Researcher: The target is a response regulator receiver domain-containing protein from Desulfoluna: MVSLLVIDDDEALLNLYRLMLKRQGYRVHTAASGETGIRMFENGDYALVITDLVMGGMSGNGVAEYIRRSEKGVIPIIGVSGTPWQADARHFDAVMEKPVSMKDLVSSIRLLVGPPLEGEVAQRSGGVLRS

The starting binder is a nanobody, numbered sequentially rather than by an antibody scheme: QVQLVETGGGLVQAGGSLRLSCAASGSTSSIIAMGWFRQAPGKEREFVATILWRAGSAYYADSVKGRFTISRDNGKNMVYLQMHSLKPEDTAIYYCAATNIFSLEDEDSYSYWGQGTQVTVSS

A model of the two together, with the target as the first chain:
């Protein structure tokens, strides 16, 4: 089972992400701050991280840089923001503008980590090639 | 500022192959994805393929799936489009594009564009 970590200080958005991504078959863990997200990242095994950029305390750029410098630094990271141009693109695999299309988010996750369960056929999204 | 320069266009017979190249220069550290769009005479520009810069994962339009392959070389700031089994309907000007914000096929998310290179497929 593929586990995702979602970091955003907006609790309503966290609940939406958790609900929608769980419907896709992912195991979803949420953090309401960058600091909590980093602690969870260090103490768990995640296939991909989704982080807001502008948060109180540690920013999403800070979260991404921390992850890149860690032993698990190759894990895909998706940044989301109302101000996506503030992303340090060197640390992200994708950066998406809020409000995020759930279709685009799920498709990006599938492009980066594959389907959520063993044996599930990857959903086609505008001509995605699967071998 | 990112500048994109396409090369590799030309005339090819139906069933043939071409490889397009796109060199990126300038402030390239902001690039999240690079891709190709094309515009046939009298038609609107359409999405062809895109590649996530860091991960290398690729996404294709249905019309080219299985025939075209997009790839990149991060060390050289290059993106390539390998085209096989070309058809007359692939005739178009092909544009390289780059984006700081990823939204799959959405042309409006791509901020930087090349001048285009002509691909002509004869029957």
């Amino acid at each position: 089972m593929v586990s995702l970590l979602v970091i955003d200080d907006d609790e309503a958005l966290l609940n939406l992400y958790r609900l929608m991504l769980k419907r896709q078959g992912y195991r979803v863990h949420t953090a309401a701050s960058g600091e909590t997200g980093i602690r969870m990242f260090e103490n768990g095994d995640y296939a991909l991280v989704i982080t807001d950029l502008v948060m109180g305390g540690m920013s999403g750029n800070g979260v991404a840089e921390y992850i890149r410098r860690s032993e698990k630094g190759v894990i895909p990271i998706i940044g989301v923001s109302g101000t996506p141009w503030q992303a340090d693109a060197r640390h992200f695999d994708a950066v998406m503008e809020k409000p995020v299309s759930m279709k685009d988010l799920v498709s990006s996750i599938r492009l980066l980590v594959g389907p959520p369960l063993e044996g599930e056929v990857a959903q086609r999204s505008g001509g995605v090639l699967r071998s | 500022q990112v500048q994109l320069v396409e090369t590799g266009g030309g005339l090819v017979q139906a069933g043939g192959s071409l490889r397009l190249s796109c060199a990126a220069s300038g402030s390239t550290s902001s690039i999240i994805a690079m891709g190709w769009f094309r515009q046939a005479p009298g038609k609107e520009r359409e999405f062809v393929a895109t590649i996530l810069w860091r991960a290398g994962s690729a996404y294709y339009a249905d019309s080219v799936k299985g025939r075209f392959t997009i790839s990149r070389d991060n060390g050289k700031n290059m993106v390539y489009l390998q085209m096989h089994s070309l058809k007359p309907e692939d005739t178009a000007i092909y544009y390289c594009a780059a984006t700081n914000i990823f939204s799959l096929e959405d042309e409006d998310s791509y901020s930087y564009w090349g001048q285009g290179t002509q691909v002509t497929v004869s029957s």

Where do they meet?

Modeller: Along the target's A94–E97 strand and its neighbouring loop and helices. The binder's CDR1 lies near target A89, CDR2 reaches D93, L111 and L112, and CDR3 pairs with the strand. None of these binders has been made or tested; structures and binding effects alike are predictions.

Researcher: Is I101F neutral as far as binding goes?

Modeller: No, it's predicted to be very detrimental. In CDR3, I101 rests against target P84 and M96. Phenylalanine leaves no reliable binding pose, perhaps because its ring is too bulky there. The starting design remains the baseline.

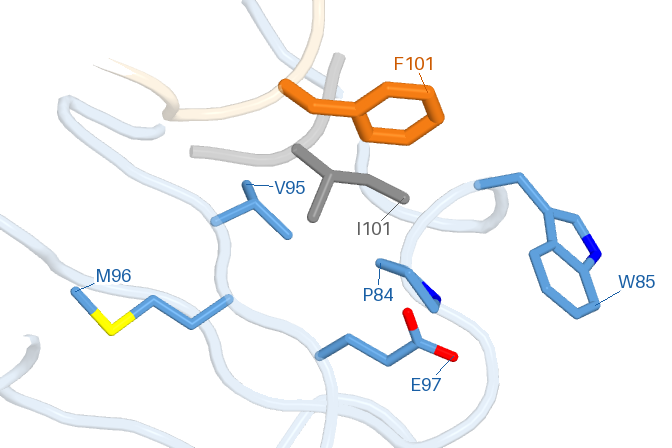
I101F near target P84, V95 and M96, with the old side chain gray, the new one orange and target residues blue. Each close-up shows one of several predicted models, with close polar atoms joined by dashes; some don't hold up in repeat predictions, and the text doesn't count them.

Researcher: Is binding preserved, improved or reduced following N100R?

Modeller: Improved, in the prediction. The CDR3 asparagine only grazes target V95, whereas arginine lies against target W85. Its length and flat, charged tip plausibly suit that aromatic ring. N100R enters the baseline.

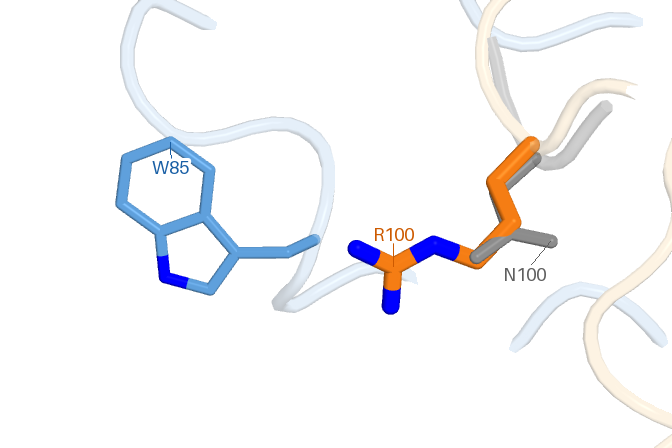
N100R beside target W85.

Researcher: Are S29F and T99S together likely to strengthen binding?

Modeller: Yes, likely, and both carry forward. In CDR1, S29 brushes target A89 and R90, and phenylalanine brushes only A89. Position 99 in CDR3 has no lasting contact either way. Elsewhere, binder F102 gains target S108 while binder I101 loses M96. These shifts don't clearly explain the gain, and neither change can be credited alone.

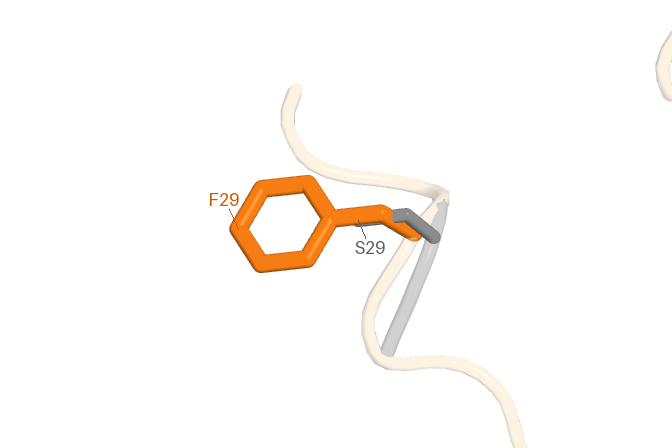
S29F, with no target residue close enough to draw.

Researcher: Does F29V with S111K reduce binding?

Modeller: No, predicted binding increases, and both join the baseline. Valine lightly touches target R90 as well as A89, while binder position 111, in CDR3, has no steady contact before or after. Binder I101 now meets target V95, which may help, but the two changes' contributions can't be separated.

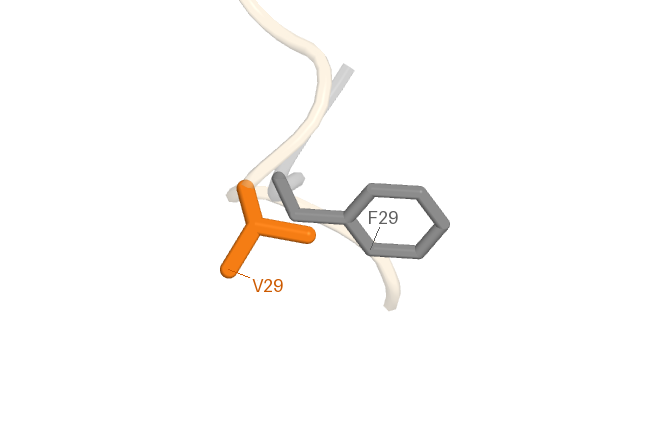
F29V, with no target residue near enough to show.

Researcher: Is R54Q a neutral change?

Modeller: No, it's modelled as highly detrimental. R54 in CDR2 forms a salt bridge with target D93, hydrogen-bonds to the R90 backbone and lies against R68 despite their like charges. Glutamine merely rests on R90. Binder F102 gains target M96, but binder I101 and L104 lose contacts. Losing the charge pair and hydrogen bond probably drives the decline, so R54 stays.

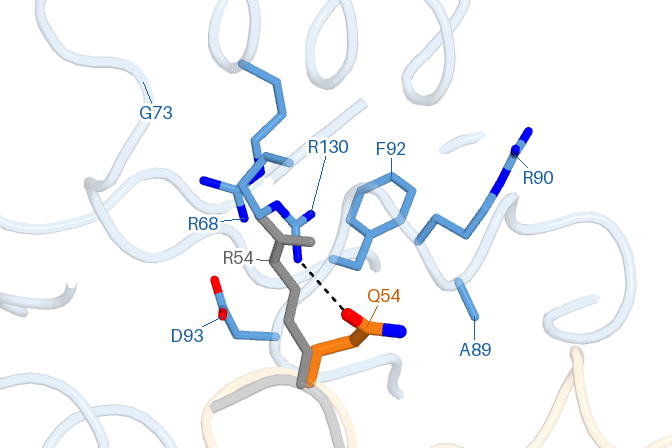
R54Q among target R68, R90 and D93.

Researcher: Following I32R and S57N, is binding preserved, improved or reduced?

Modeller: Sharply reduced, by prediction. I32 in CDR1 nestles against target A89, A94 and V95, while S57 in CDR2 touches target L111 and hydrogen-bonds to its backbone. The variant has no dependable pose. A charge on that nonpolar patch is a plausible cause, though either change could be responsible. Neither is kept.

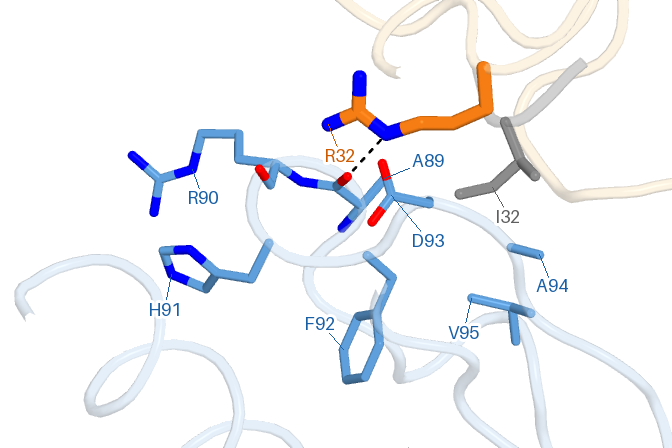
I32R near target A89, A94 and V95.

Researcher: Is L52Y likely to strengthen binding?

Modeller: No, it's expected to weaken it greatly. The baseline's L52, in CDR2, sits against target L111 and L112. With tyrosine the binder can't be placed confidently, suggesting that a larger ring with a polar tip fits those leucines poorly. L52 stays.

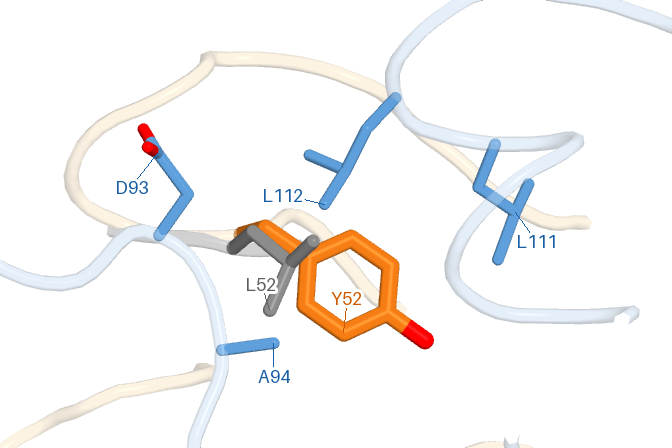
L52Y beside target A94, L111 and L112.

Researcher: Does I32V reduce binding?

Modeller: Yes, the predicted loss is large. Valine keeps target A94 and V95 but no longer reaches A89, and binder F102 loses A94. One carbon fewer apparently leaves this patch underfilled, so isoleucine remains.

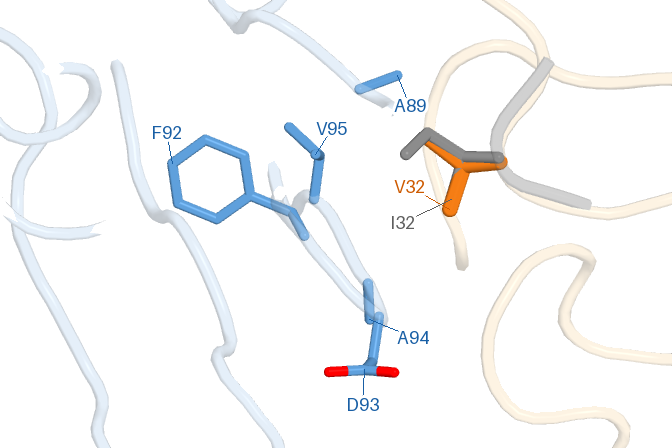
I32V with target A89, A94 and V95.

Researcher: Is F102W neutral for binding?

Modeller: No, it's predicted to be beneficial. F102 in CDR3 contacts target A94, S108 and L111, with a backbone-to-backbone hydrogen bond to V95. Tryptophan keeps that bond and A94, gives up L111, rests on M96 and hydrogen-bonds to S108. A broad ring carrying an NH donor seems to suit this partly polar surface. Binder L52 trades target L111 for A94, while binder I101 loses V95 and L104 loses S107. This variant becomes the baseline.

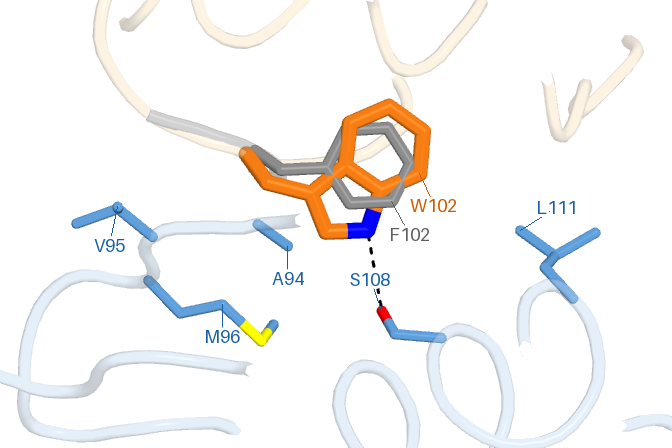
F102W among target A94, V95, M96 and S108.

Researcher: Do A55S and W102L preserve, improve or reduce binding?

Modeller: They reduce it severely in the model. A55 in CDR2 only skims target D93 and L112, and the variant yields no trustworthy pose. Removing tryptophan's ring and its bond to target S108 is a plausible cause, but the pair doesn't isolate it. Both are dropped.

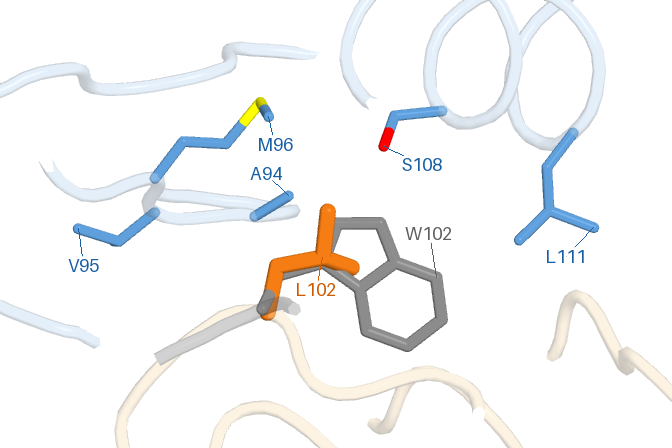
W102L near target A94, M96 and S108.

Researcher: Is I32P likely to strengthen binding?

Modeller: No, much weaker binding is predicted, with no convincing pose. Proline removes the side chain that covers target A89, A94 and V95, and may also distort the CDR1 backbone. The baseline stands.

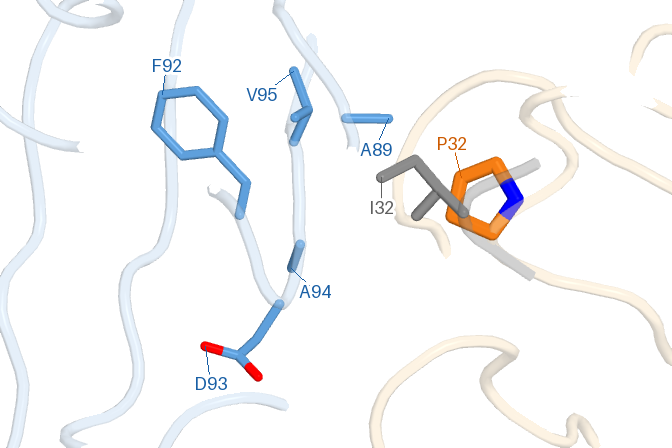
I32P beside target A89, A94 and V95.

Researcher: Does L104E reduce binding?

Modeller: Yes, computed binding falls steeply. The binder's L104, in CDR3, leans on the target's D104. Glutamate gains a hydrogen bond to target S107 but puts a negative charge beside that aspartate, and binder W102 loses M96. Repulsion probably outweighs the new bond, so leucine stays.

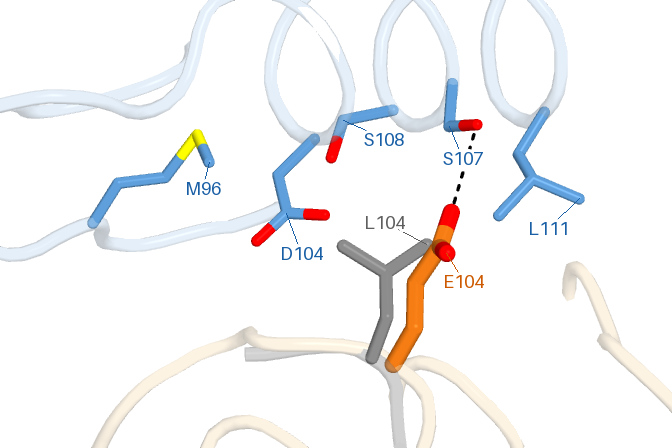
L104E near target D104 and S107.

Researcher: As far as binding goes, is R54F neutral?

Modeller: No, it's predicted to be very harmful and isn't kept. The pose becomes uncertain, presumably because a nonpolar ring can replace neither the salt bridge to target D93 nor the hydrogen bond to R90.

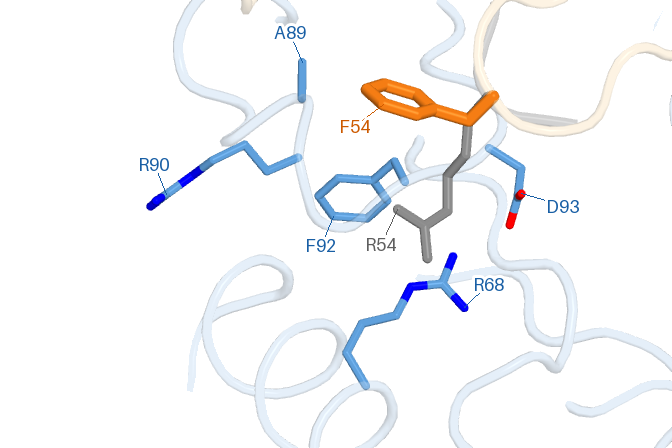
R54F overlaid on the baseline pose, near target R68, R90 and D93.

Researcher: Is binding preserved, improved or reduced after W102T?

Modeller: Greatly reduced, in the prediction. Threonine keeps target A94 and the backbone pairing with V95, even adding a hydrogen bond to that backbone, but loses M96 and S108. Binder L52 and L104 also lose contacts. The extra bond apparently can't replace the ring's coverage, and W102 remains.

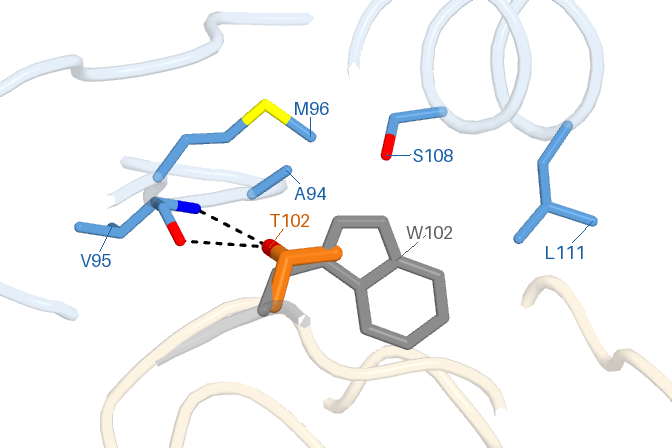
W102T with target A94, V95, M96 and S108.

Researcher: Is R54L likely to strengthen binding?

Modeller: No, it's expected to weaken it drastically, and no reliable pose emerges. Like glutamine and phenylalanine, leucine offers target D93 no positive charge, a likely common cause. Arginine stays.

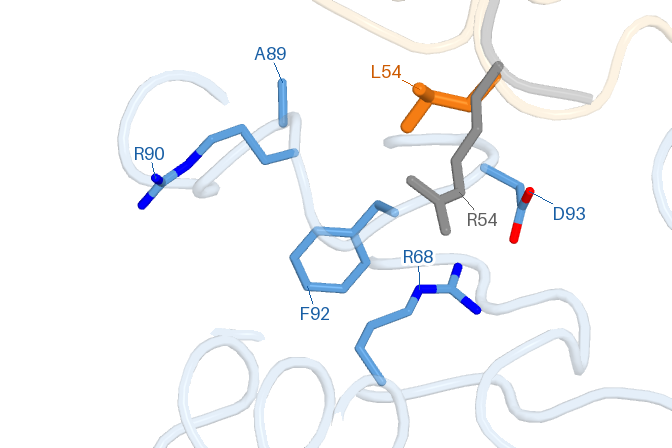
R54L overlaid on the baseline pose, beside target R68, R90 and D93.

Researcher: Does G56S reduce binding?

Modeller: Yes, by a wide predicted margin, so it's discarded. G56 in CDR2 has no steady target contact, yet serine leaves the pose unresolved. Contacts don't explain this; the loop may need a backbone shape that favors glycine.

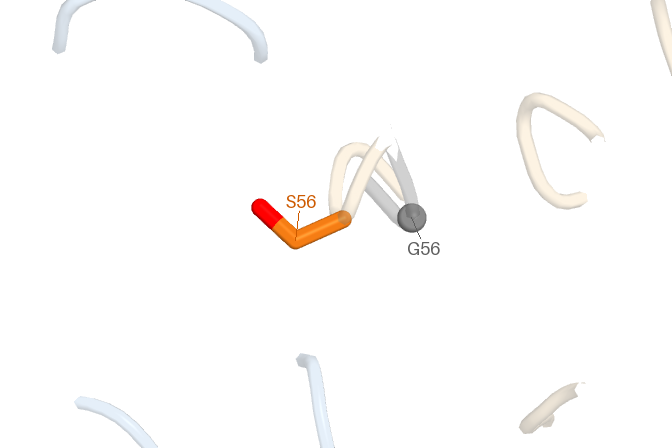
G56S overlaid on the baseline pose, with no target residue close enough to draw.

Researcher: Are I101F and W102L neutral together?

Modeller: No, they're modelled as strongly detrimental. In the baseline, I101 touches target P84 and W102 engages A94, V95, M96 and S108; the variant has no credible pose. I101F alone is harmful in the starting design, and a smaller neighbour doesn't appear to rescue it. Neither carries forward.

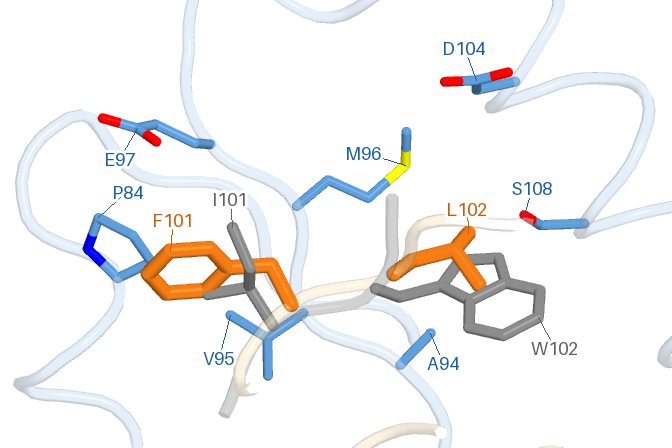
I101F and W102L near target P84, V95, M96 and S108.

Researcher: Which design is best overall?

Modeller: The one carrying S29V, T99S, N100R, F102W and S111K, with a confidently modelled interface and far better predicted binding than the start: QVQLVETGGGLVQAGGSLRLSCAASGSTVSIIAMGWFRQAPGKEREFVATILWRAGSAYYADSVKGRFTISRDNGKNMVYLQMHSLKPEDTAIYYCAASRIWSLEDEDSYKYWGQGTQVTVSS

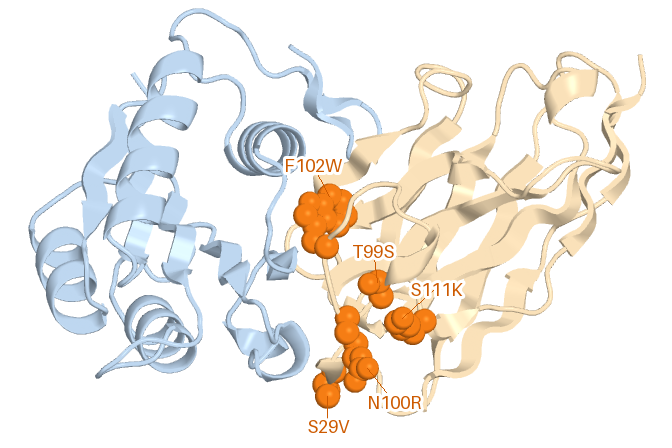
The final complex, with the target pale blue, the binder pale orange and side chains that differ from the start as orange spheres.

Researcher: What does this target want from a binder?

Modeller: The predictions favor close nonpolar packing around the target's strand, supported by specific polar bonds. On the binder, that means isoleucine at 32 over target A89, A94 and V95, arginine at 54 for target D93, and tryptophan at 102, covering target A94 and M96 while bonding to V95 and S108. Aliphatic side chains suit binder positions 52, 101 and 104, and S57 and Y59 hold target L111. Arginine at 100 is favored too, although its contact with target W85 isn't among the final design's main ones.

They disfavor shrinking binder residues 32 or 102, removing the charge at 54, putting aromatic rings at 52 or 101, placing an acid opposite target D104, and exchanging the binder's G56 for even a small serine.